A binder at this site on the bacterial P-II family nitrogen regulator has to satisfy the backbone hydrogen-bonding groups along a strand edge while also fitting the greasy side chains beside it and on a nearby loop. Every structure and binding effect here was computed, not measured.

Target sequence: MELKKVVALVRGSVLEEVEERLRQLGVKGISVSHIKGYGEYTNLFKADRMTAHAKIEIFSEQSAVDEIVTAIIETAHCGIAGDGIVAVQPVDKVYRIRTKALIKPQEW

Starting minibinder: SRRFEVTYTGDSGTVYNFTIEYLTDDIVDVIVNFVGSDGRAYTLEIIYSVDDGSVLWVSMDEEDYDDISESDLNEALSVAGRVYDRLFN

This is the structural model for those sequences.
Amino acid sequence: MELKKVVALVRGSVLEEVEERLRQLGVKGISVSHIKGYGEYTNLFKADRMTAHAKIEIFSEQSAVDEIVTAIIETAHCGIAGDGIVAVQPVDKVYRIRTKALIKPQEW
Amino acid sequence: SRRFEVTYTGDSGTVYNFTIEYLTDDIVDVIVNFVGSDGRAYTLEIIYSVDDGSVLWVSMDEEDYDDISESDLNEALSVAGRVYDRLFN
């Protein structure tokens, strides 16, 4: 079983809608942190261009990743610089603290 | 996958610790850790396209952004650009 971490950087203004869409998909655990950021530049700019964004992190099995990524992109898309990015990273192991064990395939 | 670390001392004497990781053959994630002039630790993240050196994303934790001085952040951004150029150009 291949495990992935989905990391999304989205505008703060769309965070609530993205969270609701992920809930509708049955995504069980979402970590959210608040960041300042900007993107889509040819070089680095001055610090005063950073705007409010959110970082969303989701652990998932590979089979669900495409659906999660698509839902985030479609929900957060405005078509303007600063919409954000979504990255997918490999994860070797995910443990459940309550059971002290690796999360089993059927629990995903 | 390719991951490496670089240290750079800026003009102010601030030491910048870089962790650089390829996300794809064409995309690198650059994490910059440093101590600001206020004595606090900060983390800056920059995602580059290696094909043309463009910045796909720049961010830091909101609390870090609210706390950091403009001059400290501007130096970190400048240093990051120079380190990137040295490594990839």
């Amino acid at each position: 079983m291949e495990l992935k971490k989905v990391v999304a950087l989205v505008r703060g203004s769309v965070l609530e809608e993205v969270e609701e869409r992920l809930r509708q998909l049955g995504v069980k655990g979402i970590s959210v942190s608040h960041i300042k950021g900007y993107g889509e530049y040819t070089n680095l700019f001055k610090a005063d261009r950073m705007t409010a964004h959110a970082k969303i992190e989701i652990f998932s099995e590979q089979s669900a990743v495409d659906e999660i990524v698509t839902a985030i992109i479609e929900t957060a898309h405005c078509g303007i610089a600063g919409d954000g990015i979504v990255a997918v990273q490999p994860v070797d192991k995910v443990y459940r603290i309550r059971t002290k064990a690796l999360i089993k395939p059927q629990e995903w | 996958s390719r991951r490496f670390e670089v240290t750079y001392t800026g003009d102010s004497g601030t030491v910048y610790n870089f962790t650089i990781e390829y996300l794809t053959d064409d995309i690198v994630d650059v994490i910059v850790n440093f101590v600001g002039s206020d004595g606090r630790a900060y983390t800056l993240e920059i995602i580059y396209s290696v094909d043309d050196g463009s910045v796909l994303w720049v961010s830091m934790d909101e609390e870090d952004y609210d706390d950091i001085s403009e001059s400290d952040l501007n130096e970190a951004l400048s240093v990051a650009g120079r380190v990137y150029d040295r490594l990839f150009n």

Initially, the binder's fifth strand and the following Glu62 paired with the target backbone between His34 and Tyr41. Binder Trp57 lay against a patch around target Leu9 and His53, while the second helix met the target loop carrying Leu44 and Ala47. All mutations were in the binder, and each variant was built on the running best.

The first variant combined Tyr22Phe in the second strand with Asp52Glu in a loop, neither at a position in steady contact with the target. The pair was expected to leave binding about as it was. The new residues made no steady contact either, and the starting design stayed.

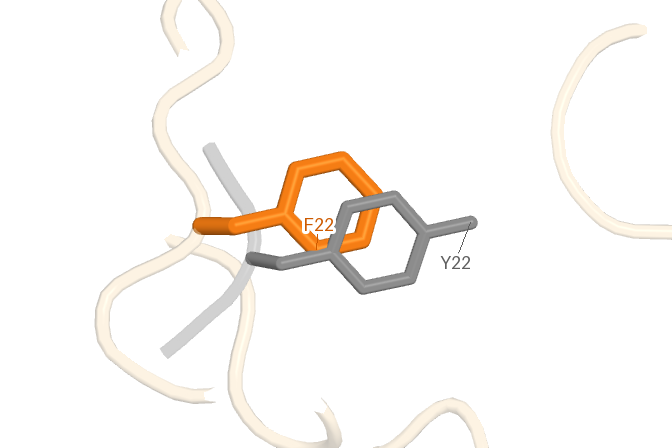
Tyr22Phe, with no target residue near enough to draw; close-ups show old side chains in gray, new ones in orange and target residues in blue. The close-ups each come from a single predicted structure, whose polar contacts are dashed; a bond that most other predictions lack is treated as absent in the text.

Glu70Lys and Leu77Lys changed the second helix, where Glu70 had no steady partner and Leu77 touched target Leu44 and Ala47. This variant was predicted to bind better, and both mutations were kept. Lys70 stayed free, while Lys77 still touched target Leu44 and hydrogen-bonded to the Ala47 backbone. Lysine may suit this loop by offering a greasy stem and a polar tip, though it was not tested alone.

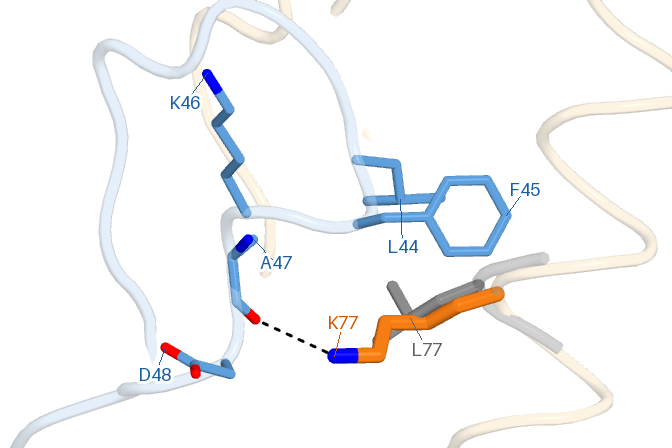
Leu77Lys beside target Leu44, Phe45 and Ala47.

Trp57Phe and Met60Ile altered the fifth strand, where Trp57 covered the target's Leu9 patch and Met60 paired with the backbone of target Lys36. In the model, the binder bearing both performed like the running best, so neither was kept. Phe57 exchanged target Gly39 for Ile35, and Ile60 retained the pairing and reached target Met50. The smaller ring apparently covered the patch adequately.

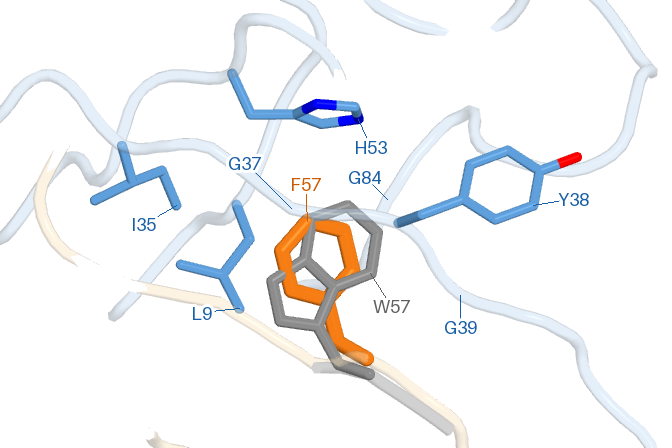
Trp57Phe among target Leu9, Ile35, Tyr38 and His53.

Val58Ser came with Met60Ile. Both original residues paired with the target strand, and Val58 also nestled against target Tyr41, Leu44 and Met50. Next to the running best, this variant was predicted to bind far worse. No reliable bound arrangement emerged. Since Ile60 had just been tolerated, the likelier cause was a small polar serine in greasy surroundings.

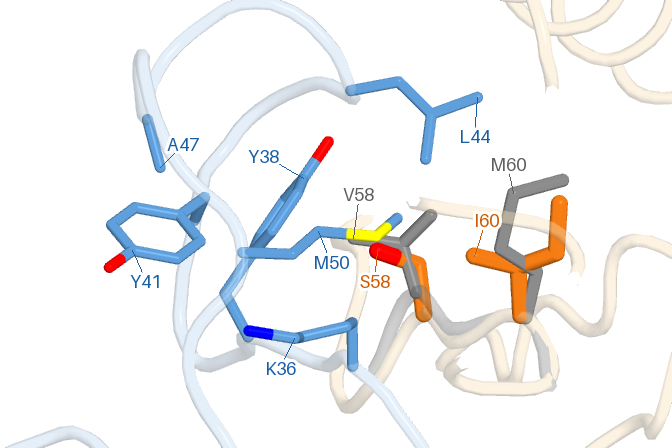
Val58Ser and Met60Ile with target Lys36, Tyr38, Leu44 and Met50.

Asn17Tyr, at a second-strand position without steady contacts, accompanied Trp57Phe over the target's Leu9 patch. Together they were expected to improve binding, and both were carried forward. Tyr17 found no steady partner, while Phe57 touched target Leu9, Ile35, Gly37, Tyr38 and His53, and binder Ile47 reached target Ile85. Phe57 had made similar contacts earlier without a gain, so they do not settle which mutation helped.

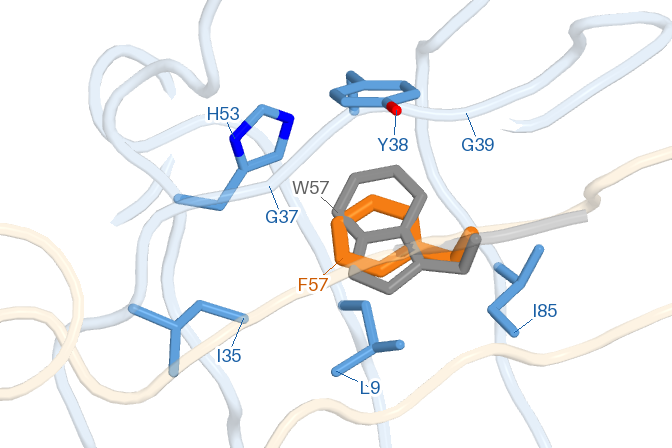
Trp57Phe with target Leu9, Ile35, His53 and Ile85.

Ser54Gly and Val58Ala trimmed the fifth strand, where Ser54 grazed target Tyr41 and Thr42 and Val58 touched target Tyr38 and Leu44. The variant bound worse in the prediction. Ala58 held on to Tyr38 but lost Leu44, and binder Lys77 lost hydrogen bonds to both. Thinner packing or glycine's flexibility could have been responsible.

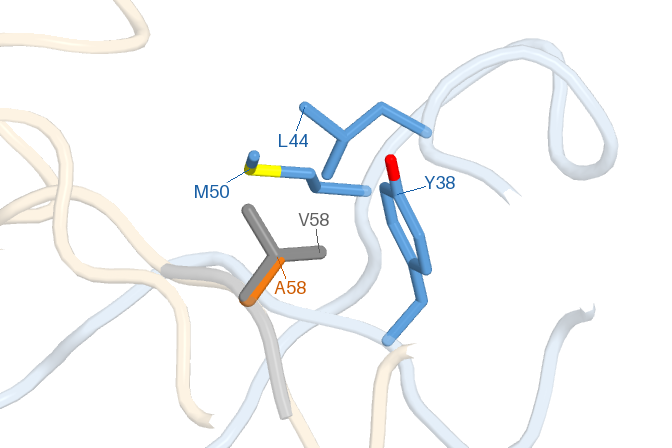
Val58Ala near target Tyr38, Leu44 and Met50.

Gly53Gln added a side chain early in the fifth strand, where glycine had skimmed target Thr42. The binder bearing it was predicted to underperform the running best. Gln53 made no steady contact, and binder Val55 and Phe57 lost target Asn43 and Ile35, respectively. A side chain here may have shifted how the strand sat.

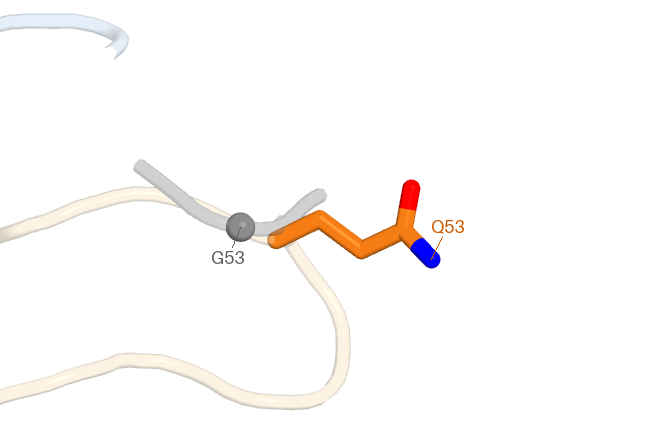
Gly53Gln, with no target residue close enough to show.

Ser54Val replaced the neighboring serine, which lightly brushed target Tyr41 and Thr42. Next to the running best, its computed binding was worse. Val54 rested against Thr42, but binder Phe57 lost target Ile35 and binder Leu73 lost target Met50. The local gain may have cost a better fit elsewhere.

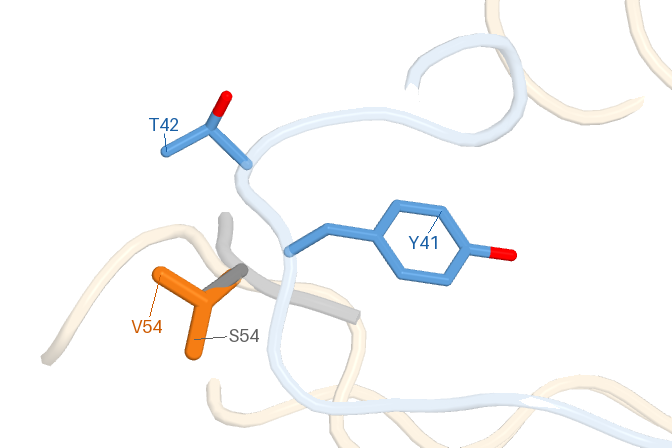
Ser54Val beside target Tyr41 and Thr42.

Val58Ala was then paired with Met60Ile, changing side chains that touched target Tyr38 and Leu44, and target Met50, respectively. The combination was expected to weaken binding. Backbone pairing survived, but the contacts with Leu44 and Met50 did not, suggesting that lost hydrophobic cover went uncompensated.

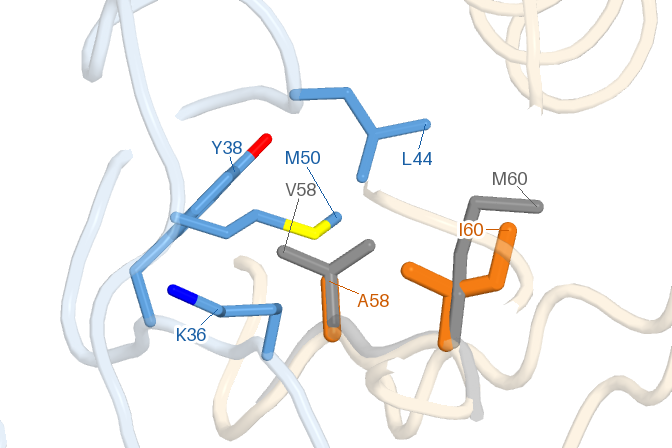
Val58Ala and Met60Ile with target Lys36, Tyr38, Leu44 and Met50.

Ile47Leu changed a fourth-strand contact with target Ile85, and Phe57Tyr added a hydroxyl to the ring over target Leu9. This variant was modelled as binding far worse. Leu47 still touched Ile85, while Tyr57 hydrogen-bonded to target His53 but lost Ile35 and Gly37. That bond may not have repaid the cost of burying a hydroxyl, although leucine's different shape could also have mattered.

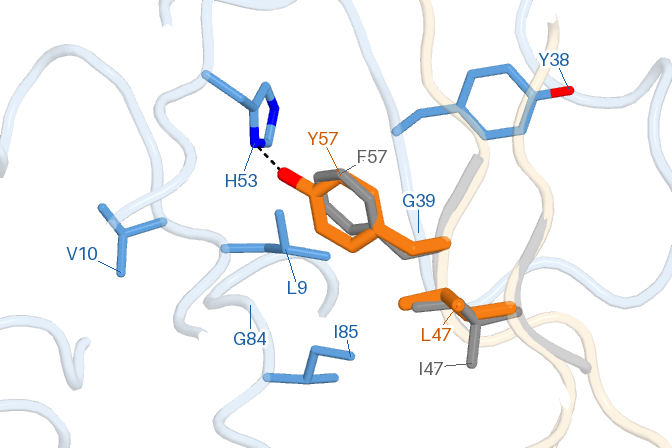
Phe57Tyr and Ile47Leu with target Leu9, Tyr38, His53 and Ile85.

Leu44Phe and Glu45Pro altered the fourth strand, where the binder's own Leu44 grazed target Met50 and Glu45 formed a salt bridge with target Lys55. The binder bearing them was predicted to fall far short of the running best, and it could not be placed with confidence. Proline removes both the charge and a backbone hydrogen-bond donor, a plausible cause, though the bulkier Phe44 may have contributed.

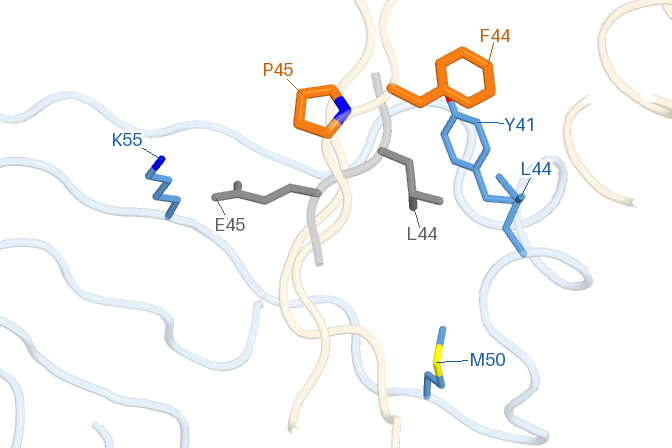
Binder Leu44Phe and Glu45Pro with target Tyr41, Leu44, Met50 and Lys55.

Val58Glu came with Tyr65Gln in the first helix. Val58 had touched target Tyr38 and Leu44, while Tyr65 lay against target Lys36 and Met50 and hydrogen-bonded to the latter's backbone. Next to the running best, predicted binding was far worse. With no dependable complex to inspect, burying a charge and removing an aromatic ring both remained possible explanations.

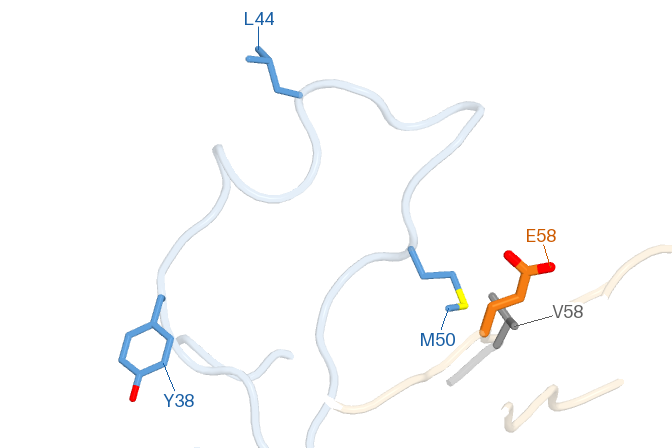
Val58Glu with target Tyr38, Leu44 and Met50.

Asp61Glu lengthened an acid at the end of the fifth strand that only brushed target His34 and Ile35. It was expected to leave binding essentially unchanged and was not kept. Glu61 also skimmed target Ser33 and Lys36, but its contacts were apparently too light to matter.

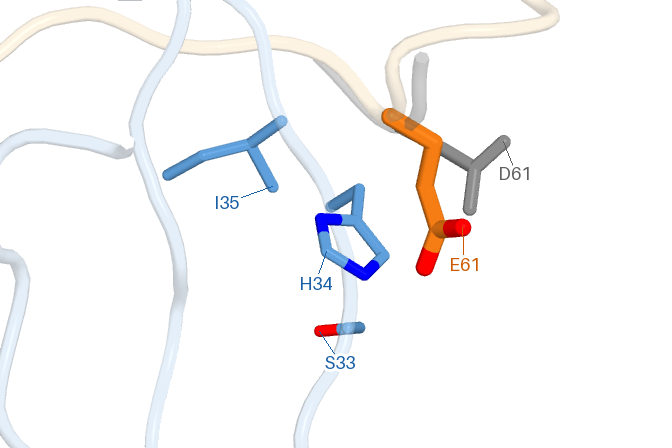
Asp61Glu beside target Ser33, His34 and Ile35.

Gly53Ala replaced the glycine near target Thr42, and Glu62Asp shortened a residue lying against target His34 and Lys36. The variant bound far worse in the model. Asp62 gained a salt bridge to Lys36 and hydrogen bonds to the target backbone, yet binder Val55 lost its pairing with target Glu40 and its contact with Asn43. As with Gly53Gln, a side chain at 53 may have unsettled the strand, but Asp62 could share the blame.

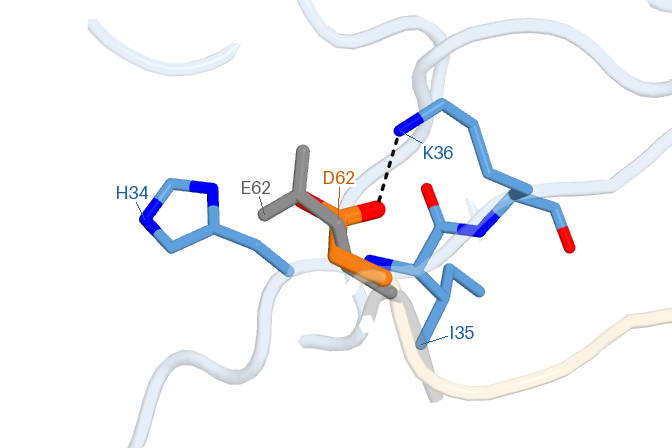
Glu62Asp beside target His34, Ile35 and Lys36.

Val55Thr and Ser59Ile both lay in the fifth strand. Val55 paired with target Glu40 and Tyr41 and touched Asn43 and Leu44, while Ser59 met target Ile35. The binder bearing both was predicted to underperform the running best by a wide margin and gave no trustworthy complex. Added polarity at 55 or crowding at 59 might explain it.

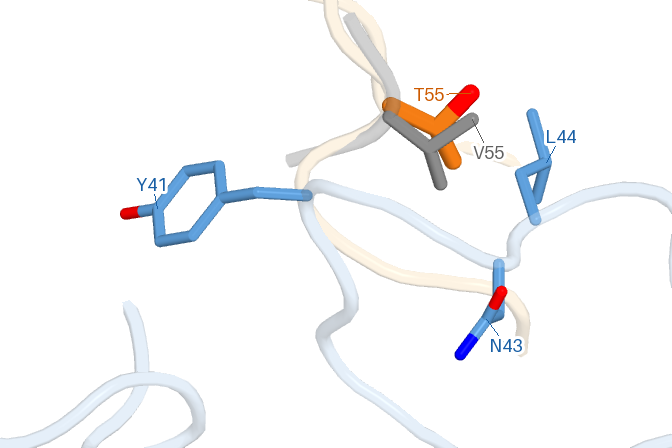
Val55Thr with target Tyr41, Asn43 and Leu44.

Val58Ala was combined with Gly81Gln in the second helix. Val58 touched target Tyr38 and Leu44, while Gly81 only just reached that leucine. Next to the running best, this variant was predicted to bind better, and both mutations were kept. Ala58 again gave up Leu44, but Gln81 settled against target Phe45. Because the earlier Ala58 variants had fared worse, this new loop contact probably outweighed the loss, though Gln81 was never tested alone.

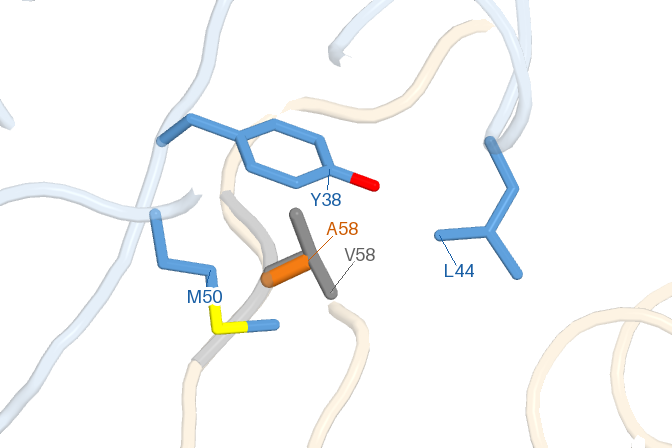
Val58Ala beside target Tyr38, Leu44 and Met50.

Ala41Pro changed a fourth-strand residue without steady contacts, and Ser59Ala removed a hydroxyl beside target Ile35. The pair was expected to weaken binding. Ala59 still touched Ile35 and Pro41 had no steady partner, so the contacts did not explain the decline.

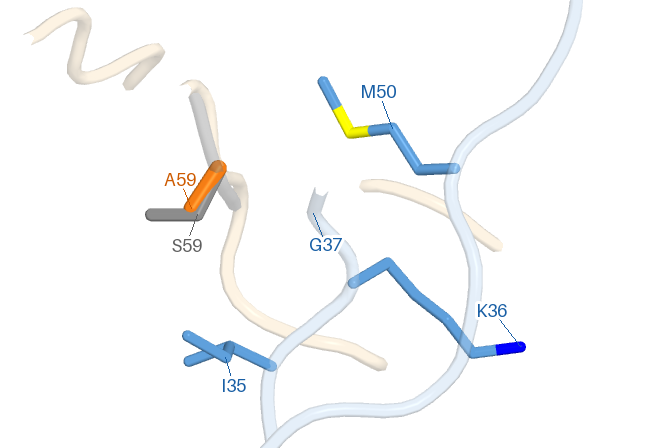
Ser59Ala near target Ile35, Lys36, Gly37 and Met50.

Glu45Leu replaced the fourth-strand acid that formed a salt bridge with target Lys55. The variant was predicted to bind far worse. Leu45 made no steady contact and no other contact changed, which pointed to the lost charge pair as the cause.

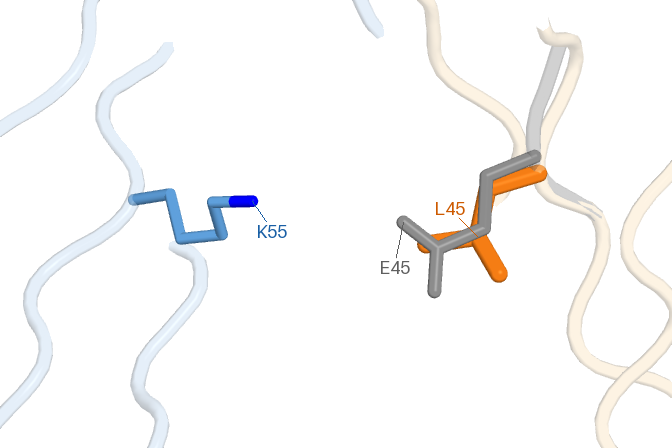
Glu45Leu with target Lys55.

Asp61Tyr put a ring where aspartate had grazed target His34, Ile35 and Lys36. The binder bearing it outperformed the running best in the prediction and replaced it. Tyr61 lay against target Ser33 and Ile35, probably covering surface that aspartate and glutamate had only skimmed.

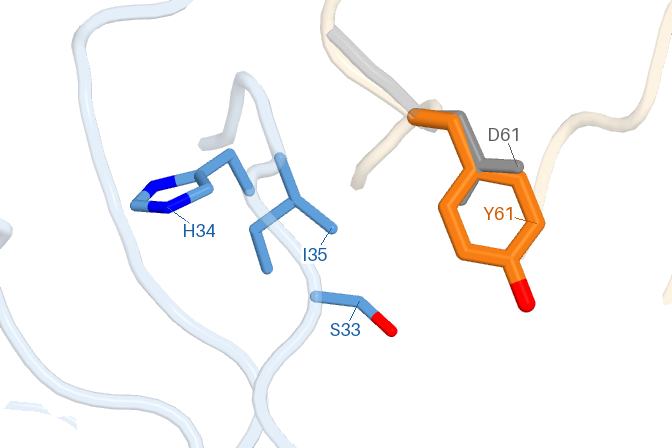
Asp61Tyr beside target Ser33, His34 and Ile35.

That design was the overall best, with a confidently modelled interface and far better predicted binding than the start. It carried Asn17Tyr, Trp57Phe, Val58Ala, Asp61Tyr, Glu70Lys, Leu77Lys and Gly81Gln.

Final sequence: SRRFEVTYTGDSGTVYYFTIEYLTDDIVDVIVNFVGSDGRAYTLEIIYSVDDGSVLFASMYEEDYDDISKSDLNEAKSVAQRVYDRLFN

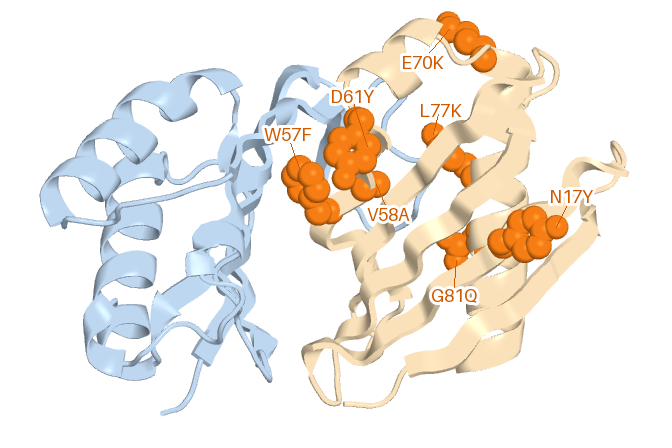
The final complex, with the target in pale blue, the binder in pale orange and side chains that differ from the start as orange spheres.

For this target, the predictions favor a binder whose residues 55 to 62 pair with the target backbone from His34 to Tyr41. The clearest side-chain preferences, each from a single mutation, are binder Glu45 opposite target Lys55 and an aromatic Tyr61 over target Ser33 and Ile35. Paired mutations suggest a nonpolar Val55 by target Leu44, a hydroxyl-free ring at 57 over target Leu9, and long, polar-tipped Lys77 and Gln81 against the target's Leu44 and Phe45. Binder position 58 appears to want a small nonpolar residue, with alanine favored only alongside Gln81. The predictions also favor retaining binder Gly53 and Ser54 and, less certainly, Ser59, Glu62 and Tyr65. They argue against polar residues at 58, proline in the fourth strand, and any new local contact bought at the expense of the fit along the rest of the paired strand.